Researcher: The active-site face of bacterial thioredoxin offers an exposed tryptophan, greasy side chains and open backbone edges. A nanobody must cover the nonpolar parts without leaving polar groups stranded.

The target sequence is: MGAVAELTGASFEQDVLKSEVPVLVDFWAPWCGPCRHIAPVVEELALENGESVKVAKVNIDDHPGIAESYGISSIPTLMVFKAGDVVERLVGVQPKQRMQEVLDAAKG

The starting nanobody, numbered sequentially rather than by an antibody scheme, is: QVQLQESGGGLVEAGGSLRLSCLGSGLPISNSDIGWFRQAPGKEREFVASISSGDGSTNYADSVKGRFTISRDNAKNTVYLQMSSLKPEDTAVYYCAGLDDQTRLVWGQGTQVTVSS

Here is the predicted structure of the unmutated complex.
């Protein structure tokens, strides 16, 4: 079971921009080794934070328009959304502790 | 300066073969995940094939499995896409992409492949 929802154009608006809780979005691609390296960590964050946040991913090969709209020039890139706005951006492979810190800040 | 440059595109008859090359400059292909993509007029760019920096494992889109082969020549710092049994549906601009050591996406300019019936 994947705790990380895969987003499409339509679900991005509803599940990210209109979310009542902060959303961590993982911009990734299947051919990206570093993306695959952090994927288990992102899954752990989804499970450990429960319903207090949403965790989702966007495959930039399938959704280049979304990636372009948010200026994605590196992968993986993690973005934290709150009330429809990007409040944090983490570029590249980041430690789990750093990811959790930005999620905690978005909750409070 | 990190660059990827495609070559080898052209006009080929259906059923024919063509080999595309993706030359790295400032990017050691041996340490990079490299993918091939294509974009036909009026369509979104789509994944074609990839080769992993680690164990060299490959992945292919269903539409090209059995017809296309991706390979790497580390001595020439080049990734190849060998295309066989070409169909008019394979007509597109083909791009290679990779990640530099800062995980930045690097795209080539593209090479046109046209498959005539």
């Amino acid at each position: 079971m994947g705790a990380v929802a895969e987003l499409t154009g339509a679900s991005f608006e509803q599940d990210v921009l209109k979310s009542e809780v902060p959303v961590l979005v993982d911009f990734w691609a299947p051919w990206c080794g570093p993306c695959r390296h952090i994927a288990p960590v992102v899954e752990e964050l989804a499970l450990e934070n429960g319903e207090s946040v949403k965790v989702a991913k966007v495959n930039i090969d399938d959704h280049p328009g979304i990636a372009e709209s948010y200026g994605i020039s590196s992968i993986p890139t993690l973005m934290v959304f709150k009330a429809g706005d990007v409040v944090e951006r983490l570029v590249g492979v980041q430690p789990k502790q750093r990811m959790q810190e930005v999620l905690d800040a978005a909750k409070g | 300066q990190v660059q990827l440059q495609e070559s080898g595109g052209g006009l080929v008859e259906a059923g024919g073969s063509l080999r595309l090359s993706c030359l790295g400059s400032g990017l050691p292909i041996s340490n990079s995940d490299i993918g091939w993509f294509r974009q036909a007029p009026g369509k979104e760019r789509e994944f074609v094939a990839s080769i992993s920096s680690g164990d060299g494992s490959t992945n292919y889109a269903d539409s090209v499995k059995g017809r296309f082969t991706i390979s790497r020549d580390n001595a020439k710092n080049t990734v190849y896409l060998q295309m066989s049994s070409l169909k008019p549906e394979d007509t597109a601009v083909y791009y290679c992409a990779g990640l530099d050591d800062q995980t930045r996406l690097v795209w080539g300019q593209g090479t046109q492949v046209t498959v005539s019936s």

Modeller: Every structure and outcome here is computed, not measured. Initially, binder Asp33, Phe37, Ala97, Leu99 and Leu105 surround target Trp31, while binder Thr103 and Leu105 pair with the target's backbone.

Researcher: What does D33I do to binding strength?

Modeller: Predicted strength falls sharply. Binder Asp33, in CDR1, rests against target Trp31 and hydrogen-bonds to the backbone of target Gly33. Isoleucine's side chain cannot make that bond, which may be why no reliable pose emerges.

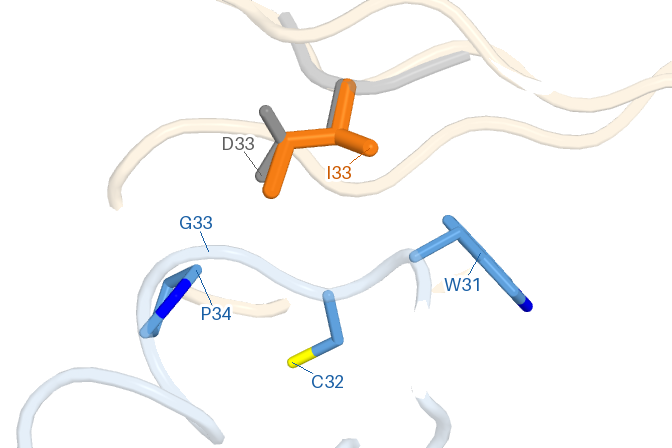
D33I overlaid on the earlier pose near target Trp31, Gly33 and Pro34, with the old side chain gray, the new one orange and target residues blue. Here and below, any dashes link polar atoms that lie close in one sampled model; the discussion ignores those that don't recur across predictions.

Researcher: Does G35I make it a weaker binder?

Modeller: Yes, far weaker in the prediction. Binder Gly35, also in CDR1, only grazes target Trp31. With isoleucine the complex has no dependable arrangement, suggesting too little room for a bulky, branched group.

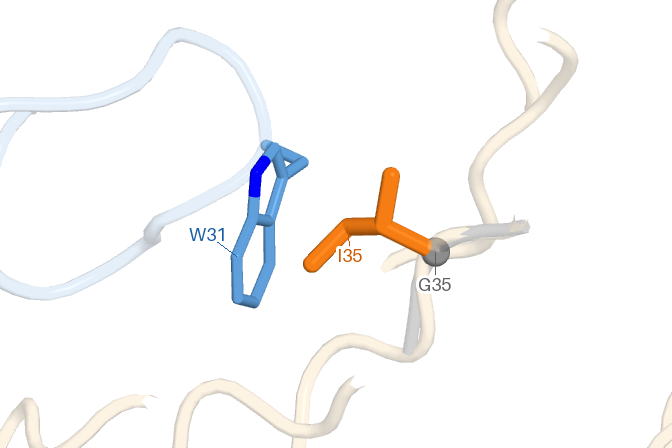
G35I overlaid on the earlier pose beside target Trp31.

Researcher: With L99F, would you expect a stronger or weaker binder?

Modeller: Much weaker, as modelled. Binder Leu99, in CDR3, nestles against target Trp31, Cys32, Pro34 and Ile75. Phenylalanine leaves the docking uncertain; it is nonpolar too, but its broad, rigid ring probably fits poorly.

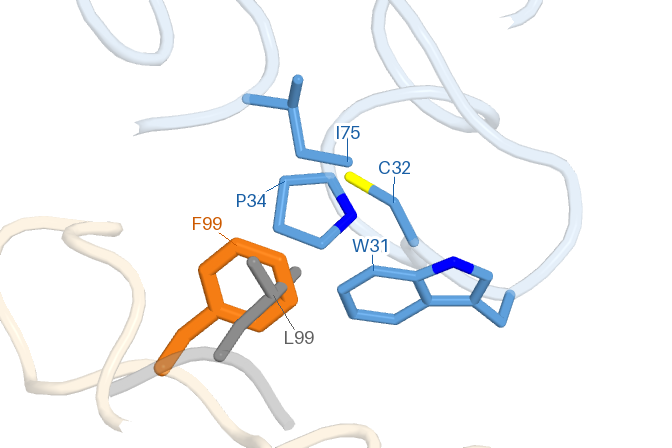
L99F with target Trp31, Cys32, Pro34 and Ile75.

Researcher: Is L105Q a help, a hindrance or neither?

Modeller: A major predicted hindrance. Binder Leu105, in CDR3, lies against target Trp31, Ser73 and Ile75 and makes a backbone hydrogen bond with Ser73. The variant cannot be placed with confidence, perhaps because a polar amide suits these greasy neighbours badly.

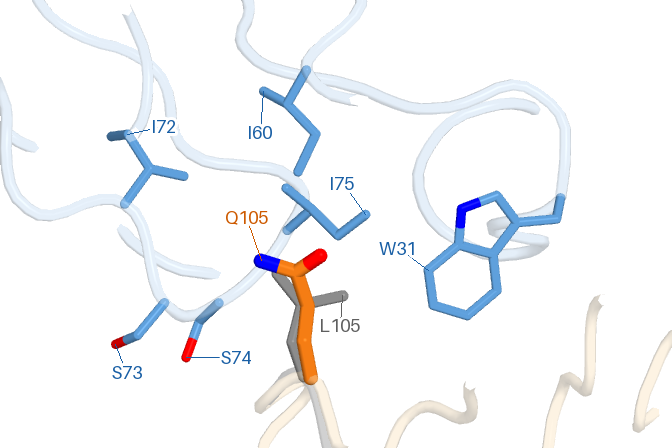
L105Q with target Trp31, Ser73 and Ile75.

Researcher: Is complex formation favoured or disfavoured by G35A?

Modeller: Favoured, by prediction. Where glycine merely brushes target Trp31, binder Ala35 sits against it. A methyl group seems to fill a gap too small for isoleucine. This variant becomes the running best, so G35A carries forward.

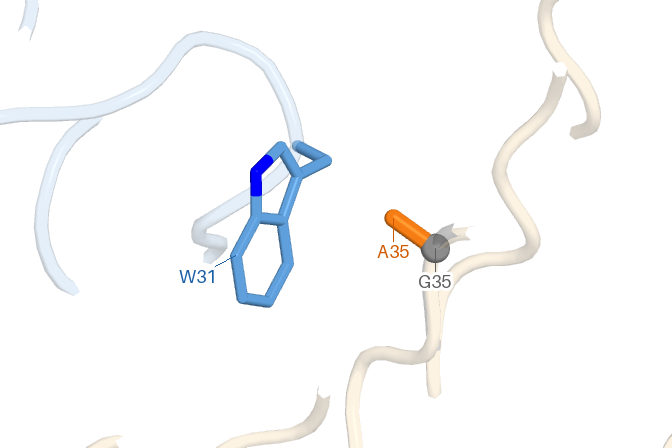
G35A beside target Trp31.

Researcher: Is the T103V variant worse than the running best?

Modeller: Yes, it is predicted to be worse. Binder Thr103, in CDR3, touches target Pro34 and pairs backbone to backbone with Ile75. Valine keeps both and adds a backbone hydrogen bond to target Ser74, so the contacts don't explain the drop. It may reflect losing threonine's hydroxyl.

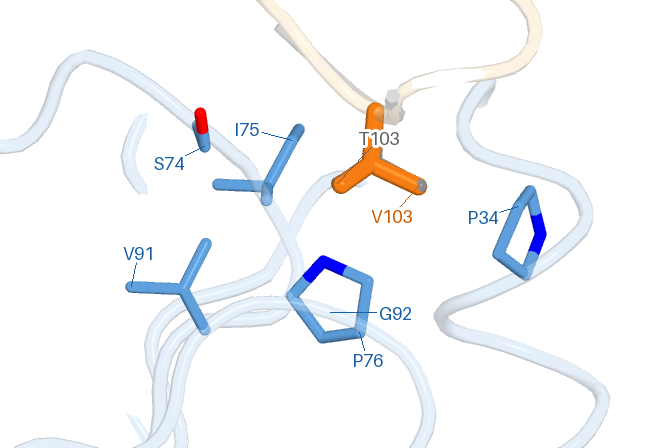
T103V with target Pro34, Ser74 and Ile75.

Researcher: How does D33Y affect binding strength?

Modeller: Computed strength drops steeply, and the nanobody docks differently. Binder Tyr33 lies against target Glu44 and Glu48, hydrogen-bonding to the latter, instead of meeting Trp31 and Gly33. The large ring presumably cannot stand in for aspartate at the original site.

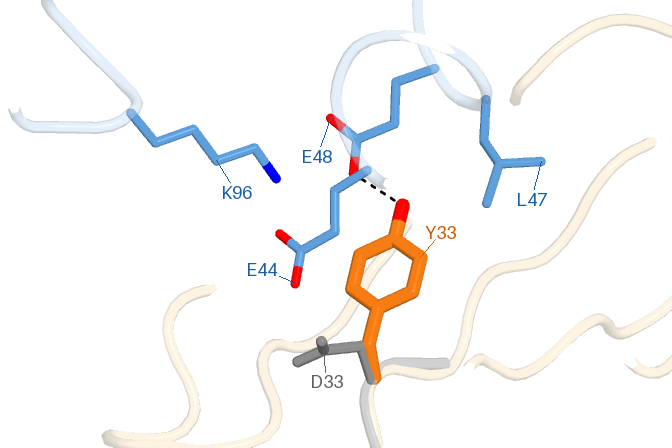
D33Y, with the old binder laid onto the new pose, near target Glu44 and Glu48.

Researcher: Does T103I weaken binding?

Modeller: Yes, greatly, in the model. Binder Ile103 keeps the Pro34 contact and the backbone bond with Ile75, and also presses on target Ser74, Ile75 and Val91. Touching more need not mean fitting better: like valine it lacks the hydroxyl, and its extra bulk may crowd the backbone pairing.

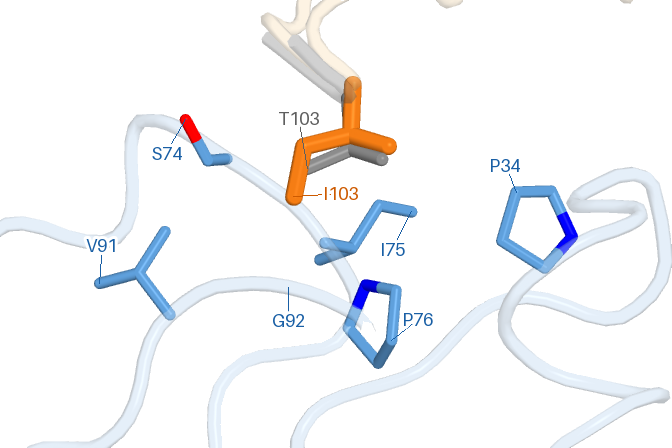
T103I with target Pro34, Ser74, Ile75 and Val91.

Researcher: Would D33L give a stronger or weaker binder?

Modeller: A far weaker one is predicted, with no trustworthy pose. Leucine resembles aspartate in outline but cannot hydrogen-bond to target Gly33 through its side chain. Shape alone appears insufficient.

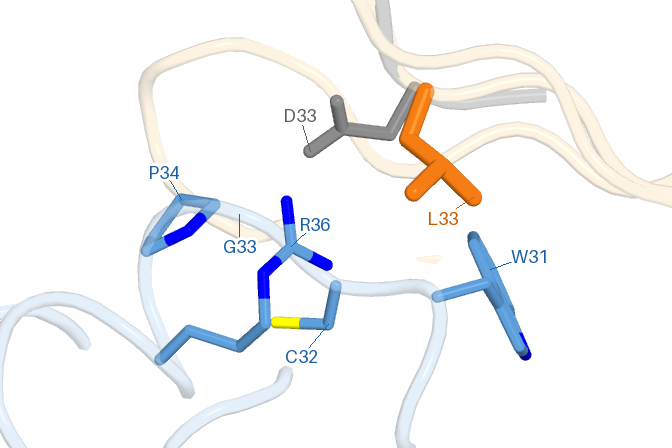
D33L overlaid on the earlier pose near target Trp31, Gly33 and Arg36.

Researcher: What is your verdict on L105F?

Modeller: A large hindrance to predicted binding. Binder Phe105 retains leucine's contacts and reaches target Ile60, while binder Thr103 gains hydrogen bonds to target Ser74. But binder Ala97 loses touch with Trp31, so the ring may disturb the fit around that tryptophan.

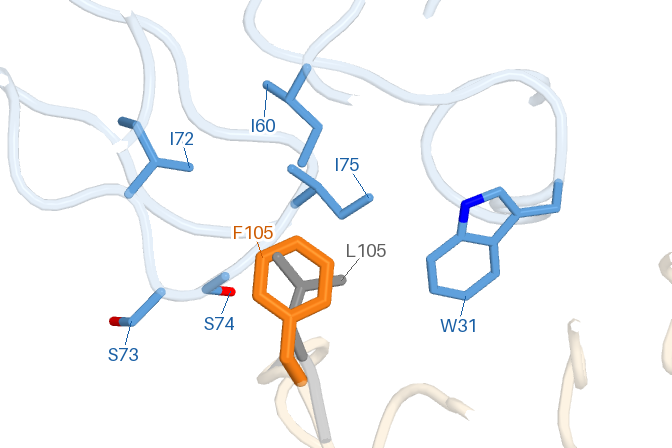
L105F with target Trp31, Ile60, Ser73 and Ile75.

Researcher: Does D33R favour or disfavour the complex?

Modeller: The prediction strongly disfavours it, and no clear binding mode remains. A short, negative acceptor for the backbone of target Gly33 becomes a long, positive donor, probably wrong in both reach and polarity.

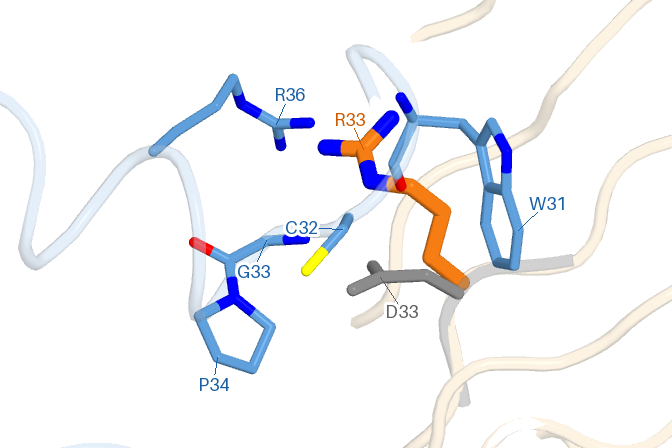
D33R overlaid on the earlier pose near target Trp31, Gly33 and Arg36.

Researcher: Is G98W worse at binding than the running best?

Modeller: Yes, far worse as computed. Glycine and tryptophan at this CDR3 position both just skim target Trp31, so contacts offer no explanation. The loop may need glycine's small size or backbone freedom.

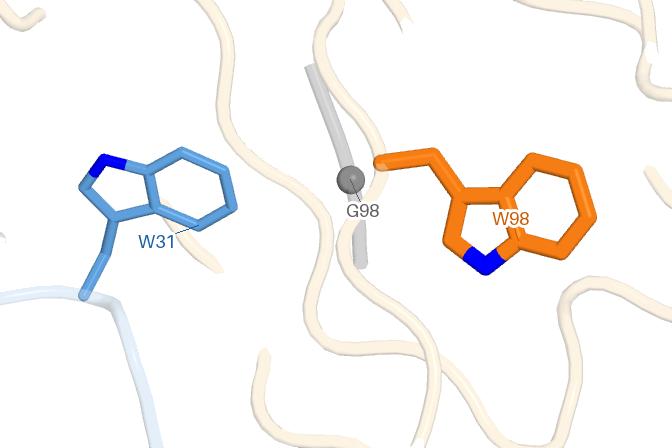
G98W beside target Trp31.

Researcher: What is the effect of A97G?

Modeller: Predicted binding strength decreases. Binder Ala97, at the base of CDR3, sets its methyl against target Trp31, whereas glycine makes no lasting contact with the target. Removing the methyl probably leaves a small void.

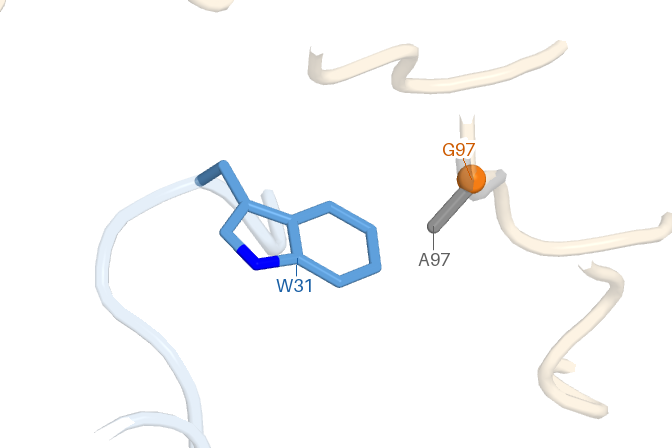
A97G beside target Trp31.

Researcher: Does D33N make the binder weaker?

Modeller: Yes, much weaker by prediction, with its placement unresolved. Asparagine is close to aspartate in size and can still accept a hydrogen bond. With the other swaps here, that points to the carboxylate itself, plausibly because the free backbone NH groups at the start of target Gly33's helix welcome negative charge.

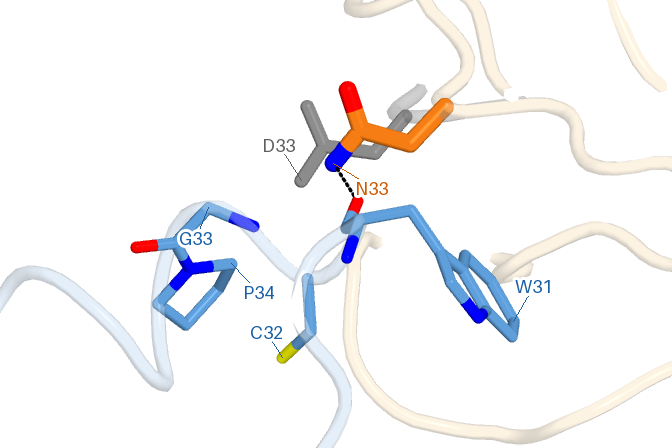
D33N with target Trp31, Cys32, Gly33 and Pro34.

Researcher: Stronger or weaker with T103S?

Modeller: Weaker, in the model. Binder Ser103 keeps the backbone bond with target Ile75 but loses the Pro34 contact. Serine preserves the hydroxyl and valine the branched shape, yet each falls short, suggesting this position benefits from both.

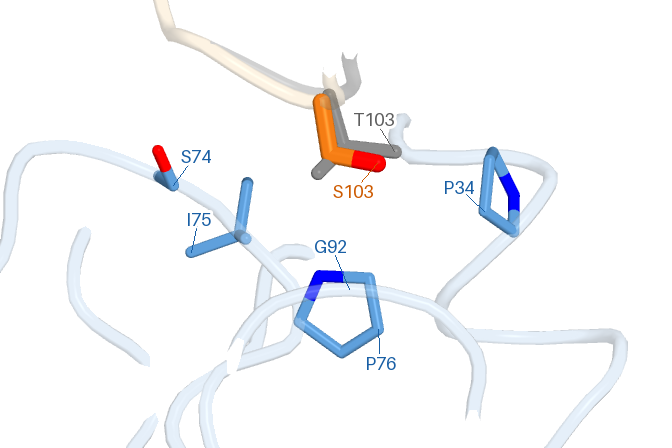
T103S with target Pro34, Ser74 and Ile75.

Researcher: Does L105E help, hinder or do neither?

Modeller: It hinders predicted binding severely. Binder Glu105 still touches target Trp31 but loses Ile75 and Ser73, backbone bond included, and brings its negative charge near target Asp61. Binder Phe47 also loses Trp31, and Thr103 loses Pro34. Repulsion probably compounds the polarity problem suggested by glutamine.

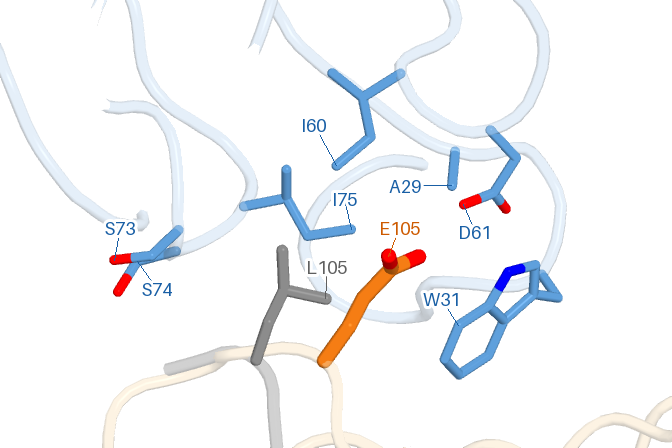
L105E with target Trp31, Asp61, Ser73 and Ile75.

Researcher: Is the complex favoured or disfavoured by L99D?

Modeller: Heavily disfavoured, as computed. In the running best, binder Leu99 contacts target Trp31, Cys32 and Ile75. Aspartate yields no convincing pose, probably because burying a charge among these nonpolar groups is costly.

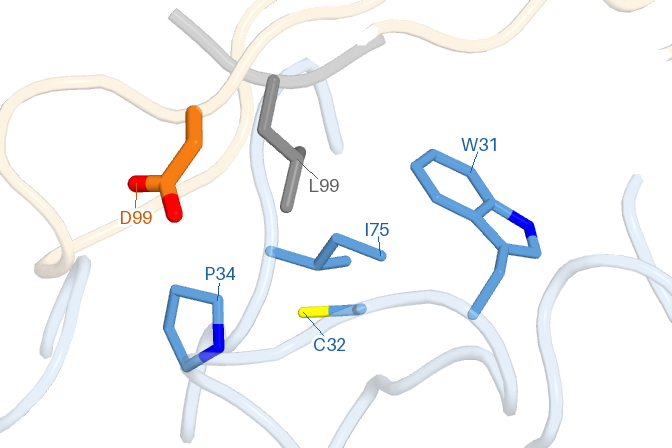
L99D with target Trp31, Cys32, Pro34 and Ile75.

Researcher: Is the L99I variant worse than the running best?

Modeller: No, it is predicted to be better. Binder Ile99 keeps target Trp31, Cys32 and Ile75 and adds Pro34, which leucine touches in the starting design but not after G35A. Binder Thr103 gains contact with target Pro76 and Gly92 and a backbone hydrogen bond to Ser74, although Leu105 loses Ile75. Branching nearer the backbone seems to seat CDR3 better at the same side-chain size. L99I is kept.

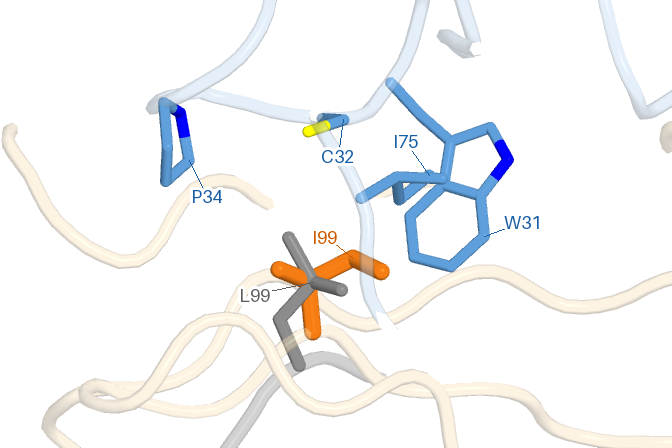
L99I with target Trp31, Cys32, Pro34 and Ile75.

Researcher: Which design is best overall?

Modeller: G35A+L99I, which has a confidently modelled interface and is predicted to bind far better than the starting nanobody.

Its sequence is: QVQLQESGGGLVEAGGSLRLSCLGSGLPISNSDIAWFRQAPGKEREFVASISSGDGSTNYADSVKGRFTISRDNAKNTVYLQMSSLKPEDTAVYYCAGIDDQTRLVWGQGTQVTVSS

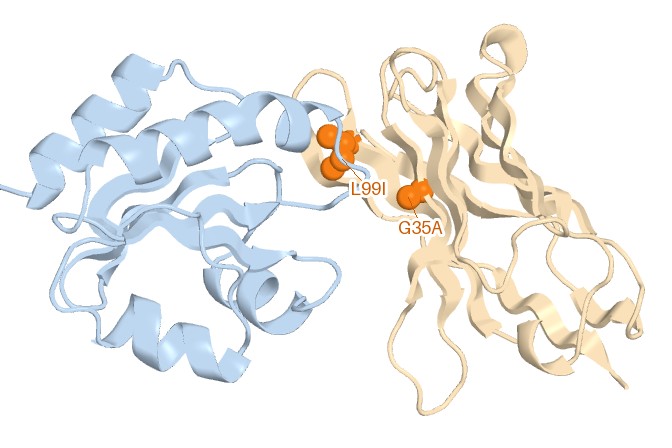
The whole final complex, with the target pale blue, the binder pale orange and the G35A+L99I side chains as orange spheres.

Researcher: What does this target want from a binder?

Modeller: The predictions favour a close-fitting, largely nonpolar cradle for target Trp31. On the binder, that means small methyl groups from Ala35 and Ala97, with aliphatic Ile99 and Leu105. Framework Phe37 contacts target Trp31 and Asp61, though no swap tests it.

They also favour specific polar anchors: binder Asp33's carboxylate at the backbone of target Gly33, and backbone pairing of binder Thr103 with target Ile75 and binder Leu105 with target Ser73. Threonine's combination of hydroxyl and methyl appears to suit position 103 best.

In the binder, the predictions argue against replacing Asp33, adding bulk at 35, 98 or 103, removing the methyl at 97, and putting aromatic rings or polar side chains at 99 or 105, particularly a negative charge near target Asp61.